Fluorescence recovery protein is a bacterial protein that helps cyanobacteria switch off their protective response to strong light. The site considered here was mostly helical, with a hydrophobic patch bordered by charged side chains and a few loops, including the N-terminal tail.

The target sequence: MNEVEWSDTEKEIAKEAFNKAYVREVNNLIKEVRELANSISELNHLWQLHDFLSARRHEIDGKYDYRDSVLIFVFARLVNEGLLDIKELEGLNKDKLIKIAALARMQNFT

The starting binder, a nanobody: QVQLVETGGGLVQPGGSLRLSCTASGFTVRDSDMYWVRQAPGKGLEWLSGIIKGSSSTSYARSVKGRFTISRDNAKNTLYLQMNSLQPDDTAVYFCVKEEVSDDGEEVIFYWGQGTQVTVSS

In silico complex, binder last:
């Protein structure tokens, strides 16, 4: 694949979709943290919460990568994980949409 | 018929290195967009790296950039993934993937190998 080009209109759509997915991810994390915190009854549960947060921060820092060259793969992962609906990307060039949709469907291909 | 065979996985200690190979038949690696992806236990699929047909242009997910290197050997029709500074969360099944766009440009089809297990543990 050659270097992927994004028009100004496509960049606006992409940025909105990216930010929506990020807000959803953060809200889901906050809910998970509240649930884990409510079930703390001993010291080991505190260390489990620490480990959970460390792992989640690493995952989120790697997932939300706003470089033009990788955005198709970022969106495919977000659609696959249910953080973004493919319809929220309407307006992208057809070639981008079919690739994102195809990559998003890959979850149990074995 | 398109066939992809991954090799080179195994058990390695944290900080170690492995080189994965993907031997292709039924198509020419040079003429295809190709990727490495992985699936960790209980997780979804994670795209790691890609290489563009007809060029040496490469791309990497942020989680592996600087540690992993994709390359190909056109004479051997083989794609590689050099993995350095491996950590326990790199434990996964690693797959080689070939992209194909249908003749009319309306569909994208992916061909996969069976995968190779990489386990990073002390």
């Amino acid at each position: 694949m050659n270097e992927v080009e994004w028009s100004d209109t496509e960049k606006e759509i992409a940025k909105e979709a990216f930010n929506k997915a990020y807000v959803r991810e953060v809200n889901n994390l906050i809910k998970e943290v509240r649930e884990l915190a409510n079930s703390i009854s001993e010291l080991n549960h505190l260390w489990q919460l620490h480990d959970f947060l460390s792992a989640r921060r690493h995952e989120i820092d790697g997932k939300y990568d706003y470089r033009d060259s990788v955005l198709i793969f970022v969106f495919a992962r977000l659609v696959n994980e249910g953080l973004l609906d493919i319809k929220e990307l309407e307006g992208l060039n057809k070639d981008k949409l079919i690739k994102i949709a195809a990559l998003a469907r890959m979850q149990n291909f074995t | 018929q398109v066939q992809l065979v991954e090799t080179g996985g195994g058990l390695v200690q944290p900080g170690g290195s492995l080189r994965l190979s993907c031997t292709a038949s039924g198509f020419t690696v040079r003429d295809s967009d190709m990727y490495w992806v992985r699936q960790a236990p209980g997780k979804g699929l994670e795209w790691l790296s890609g290489i563009i047909k007809g060029s040496s242009s490469t791309s990497y997910a942020r989680s592996v950039k600087g540690r992993f290197t994709i390359s190909r050997d056109n004479a051997k029709n083989t794609l590689y993934l050099q993995m350095n500074s491996l950590q326990p969360d790199d434990t996964a099944v690693y797959f080689c993937v070939k992209e194909e766009v249908s003749d009319d440009g309306e569909e994208v089809i992916f061909y996969w190998g069976q995968g190779t297990q990489v386990t990073v543990s002390s």

Every structure and outcome below was predicted, and none came from a binding experiment. Residues are numbered sequentially along each chain, not by an antibody scheme. All mutations were in the binder, and each mutant was built from and compared with the best design up to that point, called the working design.

## Tyr35→Leu/Phe110→Trp

Tyr35, in CDR1, lay against the target's Phe73 and hydrogen-bonded to its Lys99. Phe110, in CDR3, rested on the target's Ala102, Leu103 and Met106. The mutant's predicted affinity sank far below that of the starting design. No reliable binding pose emerged, so the contacts could not show which mutation was responsible.

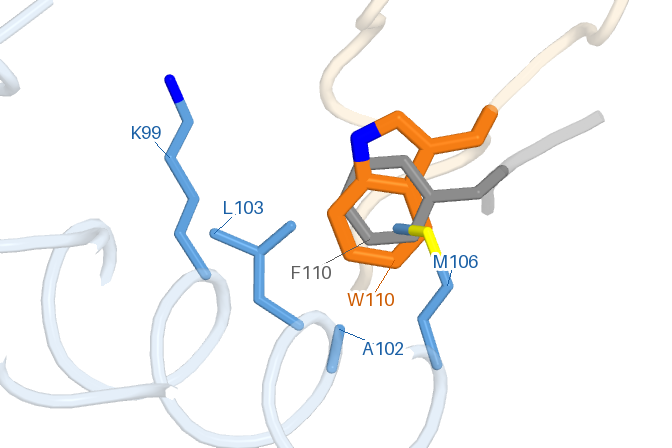
Phe110→Trp, with the old side chain in gray, the new one in orange, and target residues Lys99, Ala102, Leu103 and Met106 in blue. In every panel, a dashed line is a polar contact in that particular model; some don't hold up in repeat predictions, and the text doesn't count them.

## Ile52→Glu/Val108→Ala

Ile52, in CDR2, touched the target's Met1, while Val108, in CDR3, met its Ile98 and Ala102. This pair was predicted to make the binder inferior to the working design. Glu52 found no lasting partner, Ala108 touched the target's Lys99 instead, and the binder's Tyr35 lost its hydrogen bond. Removing hydrophobic surface at both positions probably loosened the fit.

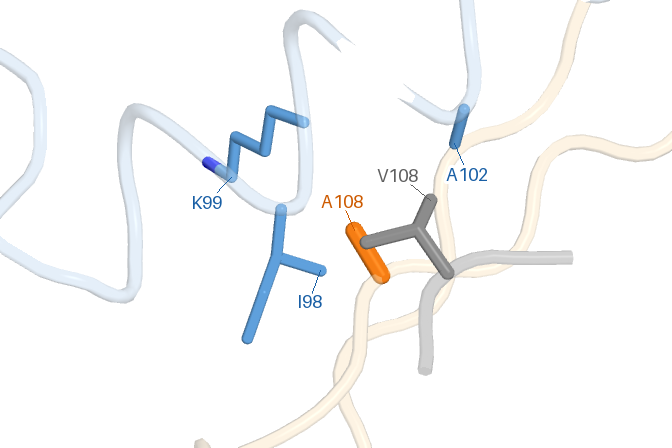
Val108→Ala beside target residues Ile98, Lys99 and Ala102.

## Ser59→Ile/Phe110→Met

Ser59, in CDR2, had no consistent contact, whereas Phe110 covered the target's Ala102, Leu103 and Met106. Computed affinity was greatly diminished, and the mutant could not be placed with confidence. Flexible methionine may have been a poor substitute for a flat ring, though its effect was not isolated.

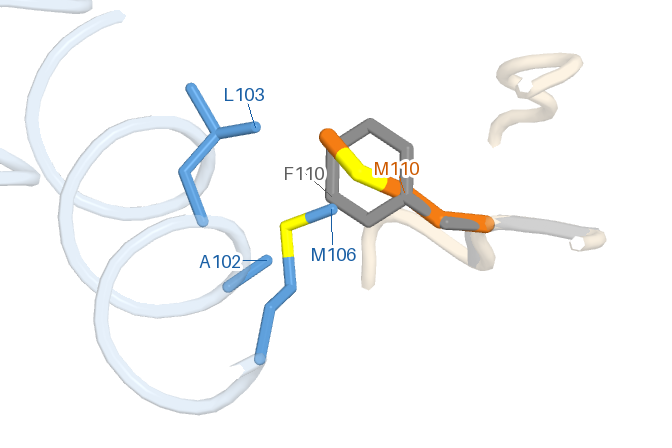
Phe110→Met, overlaid on the earlier pose, with target residues Ala102, Leu103 and Met106.

## Ile52→Tyr/Ser59→Val

Both mutations fell in CDR2, where Ile52 leaned on the target's Met1 and Ser59 lacked a regular partner. Predicted affinity rose, and this mutant became the working design. Tyr52 now lay against the target's Asn2, and Val59 reached its Ser69. The larger side chains probably filled space near the tail and neighboring loop, and either or both could explain the gain.

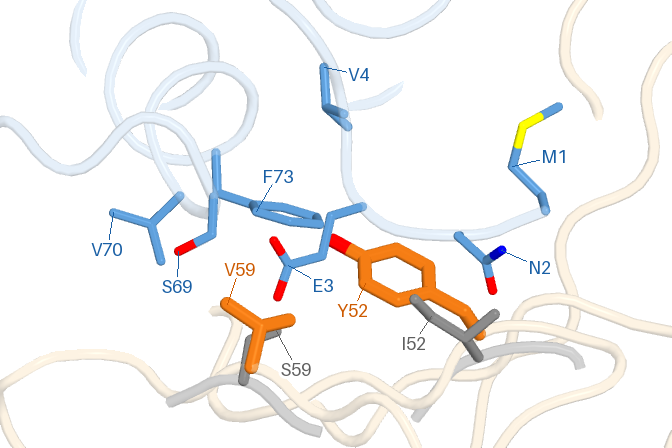
Ile52→Tyr/Ser59→Val near the target's Met1 to Val4, Ser69, Val70 and Phe73.

## Asp33→Thr/Val59→Ser

Asp33, in CDR1, only grazed the target's Lys99, and Val59 sat on its Ser69. The mutations left the binder inferior to the working design in modelled binding. Neither new residue held a contact, suggesting that valine's packing had been useful, although Thr33 could also have contributed.

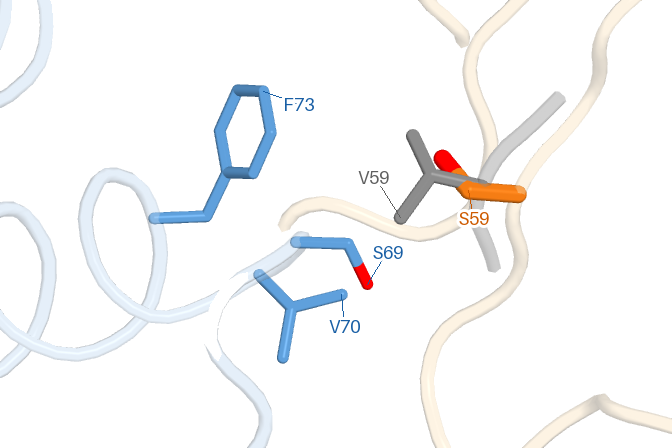
Val59→Ser beside target residues Ser69, Val70 and Phe73.

## Asp33→Thr/Val108→Ile

Asp33, at the fringe of the target's Lys99, was replaced again, this time along with Val108, which touched the target's Ile98 and Ala102. Predicted affinity improved, and both mutations were carried forward. Thr33 made no lasting contact, but Ile108 spanned the target's Ile98, Lys99 and Ala102. Its extra carbon plausibly covered the helix more fully, though the two mutations were not tested separately.

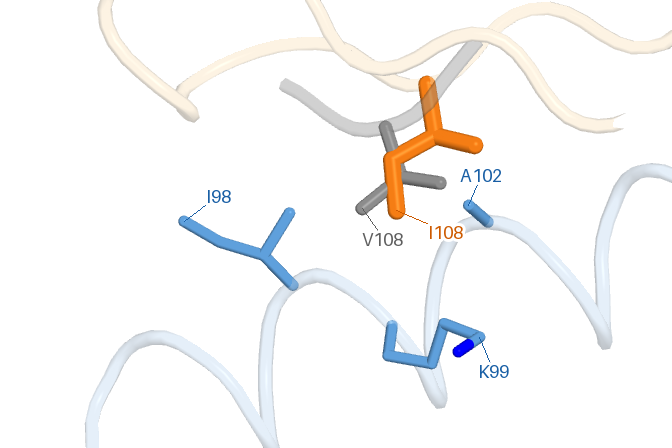
Val108→Ile with target residues Ile98, Lys99 and Ala102.

## Tyr35→Leu/Glu99→Gln

Both original residues held the target's Lys99: Tyr35 through a hydrogen bond, and the binder's Glu99, in CDR3, through a salt bridge. The mutant's computed affinity fell far below that of the working design, with no dependable pose. Leucine has no hydroxyl and glutamine no charge, so the lysine may have been left poorly paired.

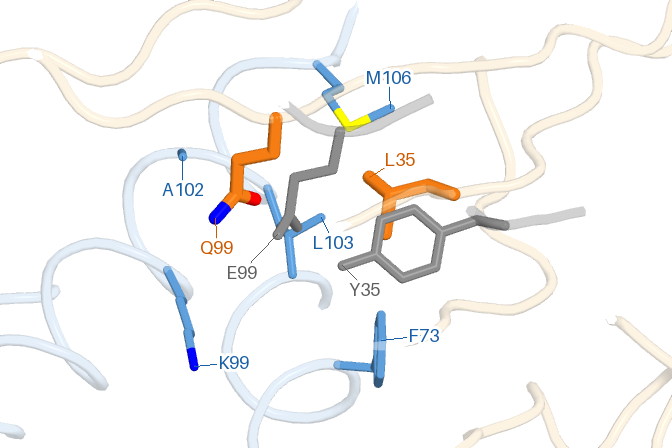
Tyr35→Leu/Glu99→Gln among target residues Phe73, Lys99, Ala102, Leu103 and Met106.

## Tyr52→Ser/Ile108→Val

Tyr52 rested on the target's Asn2, and Ile108 on its Ile98, Lys99 and Ala102. Shrinking both was predicted to make the binder far inferior. Ser52 merely brushed the target's Met1 and Asn2, and Val108 kept only Ala102. Thinner packing on both tail and helix was the likely cause.

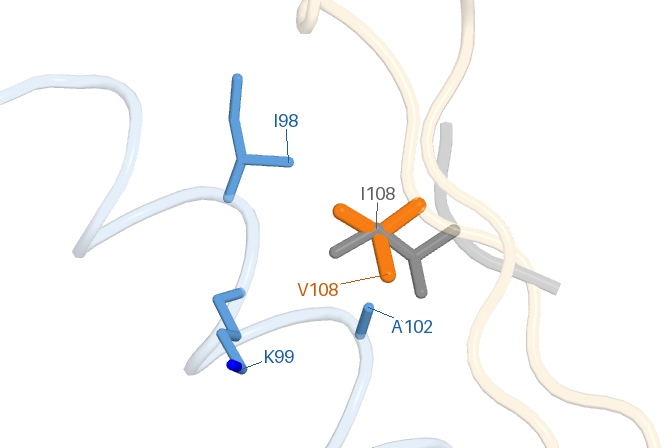
Ile108→Val next to target residues Ile98, Lys99 and Ala102.

## Tyr35→Asp/Lys53→Tyr

Tyr35 bridged the target's Phe73 and Lys99, while Lys53, in CDR2, skimmed its Asn2. Expected affinity was sharply diminished, and the pose was uncertain. Aspartate might attract a lysine, but it is short and probably could not replace a ring beside phenylalanine. The part played by Tyr53 remained unknown.

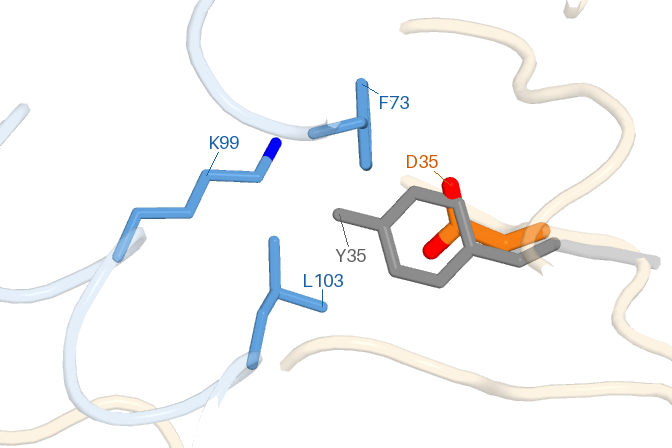
Tyr35→Asp with target residues Phe73, Lys99 and Leu103.

## Tyr52→Glu/Ile108→Ala

These mutations replaced the ring on the target's Asn2 and the branched side chain across its Ile98, Lys99 and Ala102. Predicted affinity dropped far below that of the working design. The binder shifted, with Glu52 against the target's Met1 and Ala108 against its Ile98 and Lys99. Tyr35 lost its hydrogen bond, as it had with the earlier Glu52/Ala108 pair, suggesting that the damage spread beyond the mutated positions.

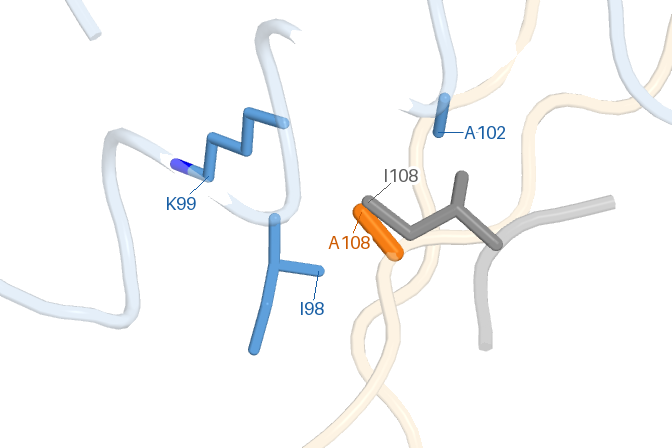
Ile108→Ala beside target residues Ile98, Lys99 and Ala102.

## Tyr52→Trp/Glu99→Lys

Tyr52 touched the target's Asn2, and the binder's Glu99 paired with the target's Lys99. In modelled binding, this mutant was far inferior to the working design, and no convincing complex formed. The charge reversal probably set two lysines against each other, which made tryptophan hard to judge.

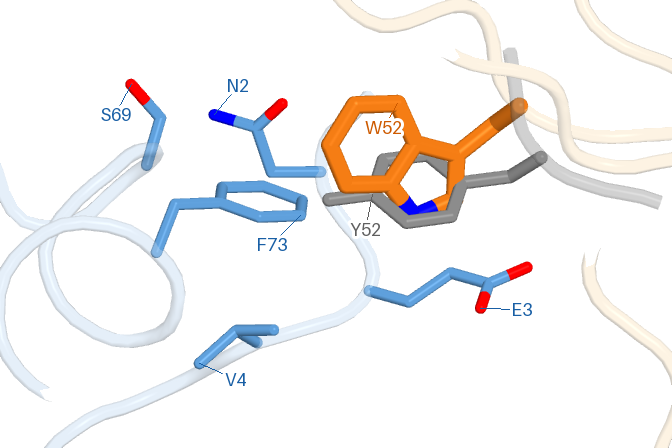
Tyr52→Trp near target residues Asn2, Glu3, Val4, Ser69 and Phe73.

## Lys53→Asn/Val59→His

Lys53 made only glancing contact with the target's Asn2, while Val59 pressed against its Ser69. Predicted affinity was diminished. Asn53 had no regular partner, and His59 only brushed the target's Ser69 and Val70. A polar ring may have fitted this loop less well than compact, hydrophobic valine.

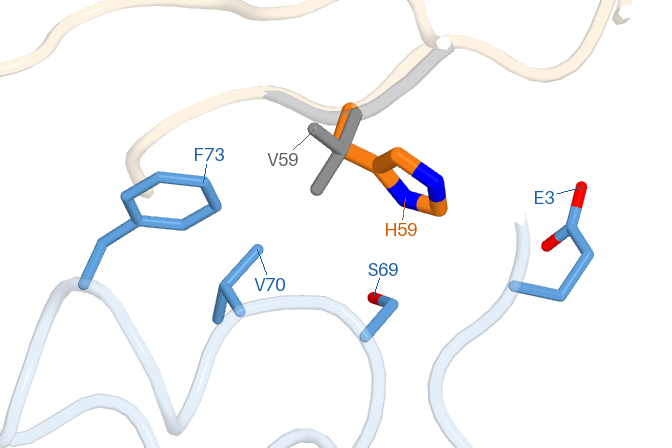
Val59→His with target residues Glu3, Ser69, Val70 and Phe73.

## Tyr35→Trp/Gly105→Phe

Tyr35 engaged the target's Phe73 and Lys99, and Gly105, in CDR3, just reached its Ile98. The mutant's computed affinity sank far below that of the working design, and its placement was unreliable. Tryptophan is aromatic but bulkier than tyrosine and lacks its hydroxyl, while replacing glycine can restrict a loop. Either could have mattered.

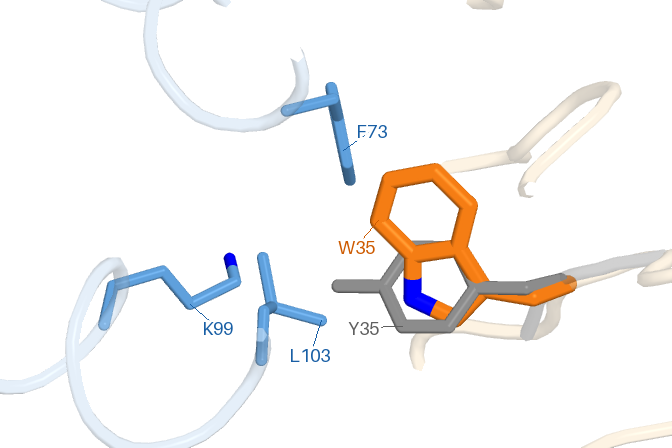
Tyr35→Trp, overlaid on the earlier pose, with target residues Phe73, Lys99 and Leu103.

## Arg30→Ser/Glu106→Asp

Arg30, in CDR1, had no lasting contact, while Glu106, in CDR3, formed a salt bridge with the target's Lys94. Predicted binding was about on par with the working design, which stayed unchanged. Ser30 remained unengaged, and the shorter Asp106 lost the bridge and only grazed the target's Ile98. That ion pair apparently added little, as is common for charges exposed to water.

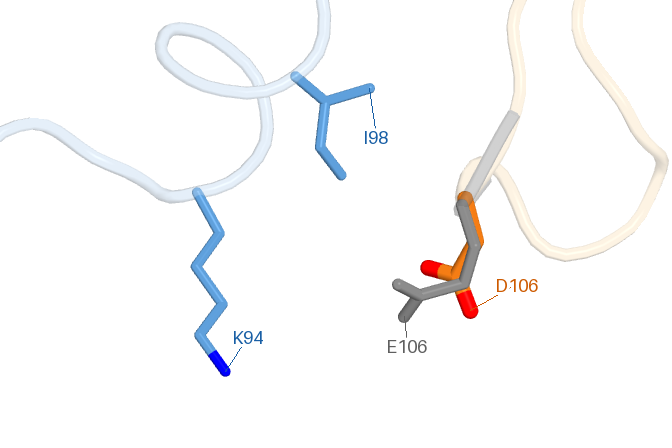
Glu106→Asp near target residues Lys94 and Ile98.

## Lys53→Phe/Val97→Ala

Lys53 lightly touched the target's Asn2, and Val97, at the base of CDR3, lightly touched its Met106. Expected affinity was greatly diminished, with no trustworthy pose. Such marginal contacts did not explain so large a loss.

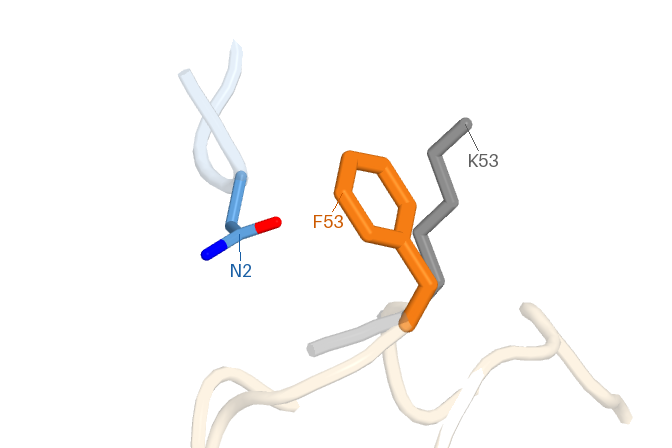
Lys53→Phe, overlaid on the earlier pose, beside the target's Asn2.

## Gly105→Leu/Phe110→Leu

Gly105 skirted the target's Ile98, and Phe110 sat on its Ala102, Leu103 and Met106. Predicted affinity fell far below that of the working design, and the pose was unresolved. Together with the tryptophan and methionine mutants, this suggested that position 110 needed phenylalanine's shape as well as its hydrophobicity, although each carried a second mutation.

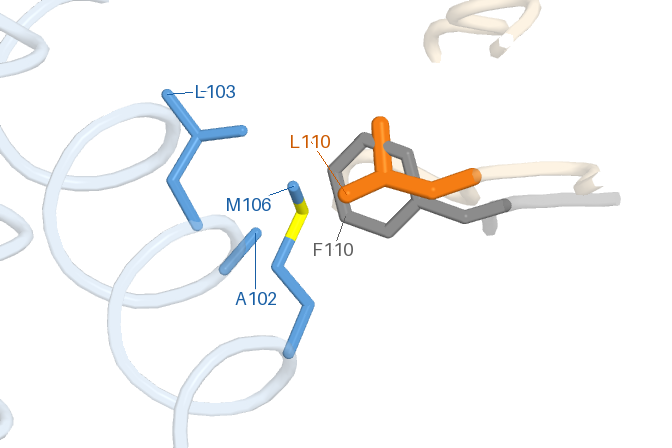
Phe110→Leu with target residues Ala102, Leu103 and Met106.

## Ser57→Arg/Val101→Thr

Ser57, in CDR2, scarcely reached the target's Glu3, and Val101, in CDR3, had no consistent partner. The pair was predicted to make the binder superior, and this mutant became the working design. Arg57 lay against the target's Val4, while Thr101 stayed unengaged. Arginine's long side chain may have helped secure the tail, though its effect was not isolated.

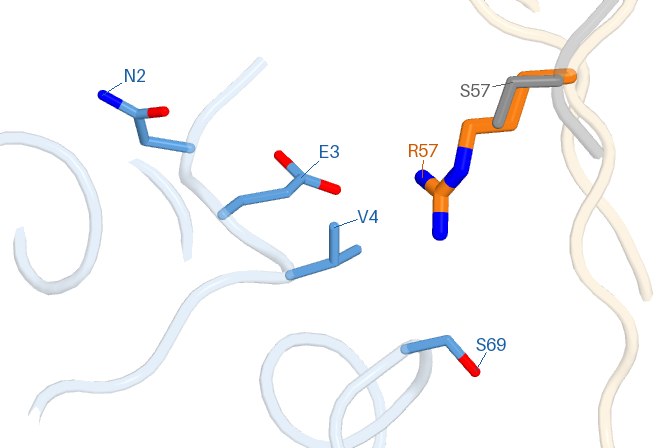
Ser57→Arg near target residues Asn2, Glu3, Val4 and Ser69.

## Tyr52→Lys/Glu106→Asp

In the updated working design, Tyr52 rested on the target's Met1 and Glu3 and hydrogen-bonded to the latter, while Glu106 still paired with its Lys94. Computed affinity was sharply diminished, and no clear pose emerged. Since Asp106 had been tolerated in an earlier mutant, losing the tyrosine was the likelier cause.

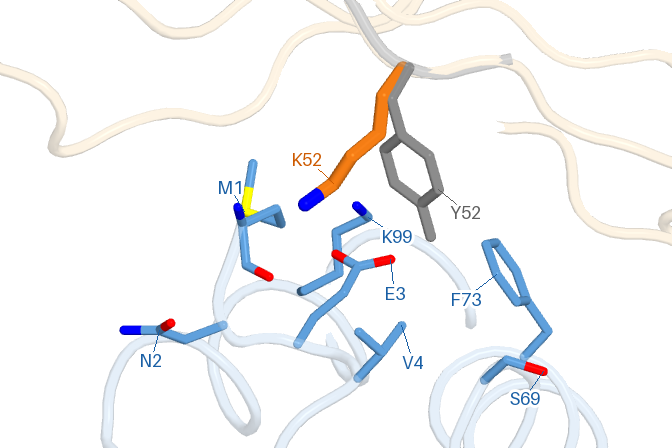
Tyr52→Lys, overlaid on the earlier pose, with the target's Met1 to Val4, Ser69, Phe73 and Lys99.

## What this target wants

The best design overall carried Asp33→Thr/Ile52→Tyr/Ser57→Arg/Ser59→Val/Val101→Thr/Val108→Ile. It was predicted to bind far better than the starting nanobody, with a confidently modelled interface.

Its sequence: QVQLVETGGGLVQPGGSLRLSCTASGFTVRDSTMYWVRQAPGKGLEWLSGIYKGSSRTVYARSVKGRFTISRDNAKNTLYLQMNSLQPDDTAVYFCVKEETSDDGEEIIFYWGQGTQVTVSS

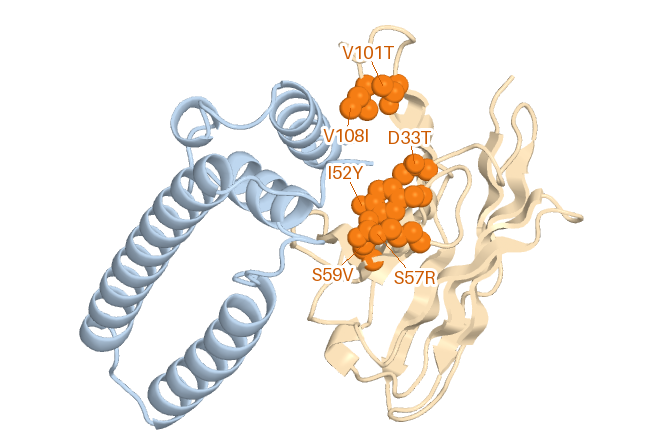
The final complex, with the target in pale blue, the binder in pale orange and side chains that differ from the start as orange spheres.

The predictions favored keeping a core of three binder residues. Tyr35 lay on the target's Phe73 and Leu103 and hydrogen-bonded to its Lys99, Glu99 offered that lysine a negative charge, and Phe110 covered the target's Ala102, Leu103 and Met106. Two framework residues that were never mutated extended the hydrophobic surface: Trp47 on the target's Val70 and Phe73, and Trp112 on its Met106 and Phe109.

Around that core, the predictions favored fuller packing: isoleucine at 108 along the target's helix, tyrosine at 52 and arginine at 57 against its tail, and valine at 59, which ended up on its Phe73. The salt bridge from the binder's Glu106 appeared dispensable.

The predictions disfavored replacing Tyr35 or Phe110, even with another aromatic residue, and neutralizing or reversing Glu99. They also weighed against shrinking position 108, putting a small or charged side chain at 52, or using a polar one at 59. Because every mutant carried two mutations, these preferences were inferred from patterns across mutants and remain uncertain for any single residue.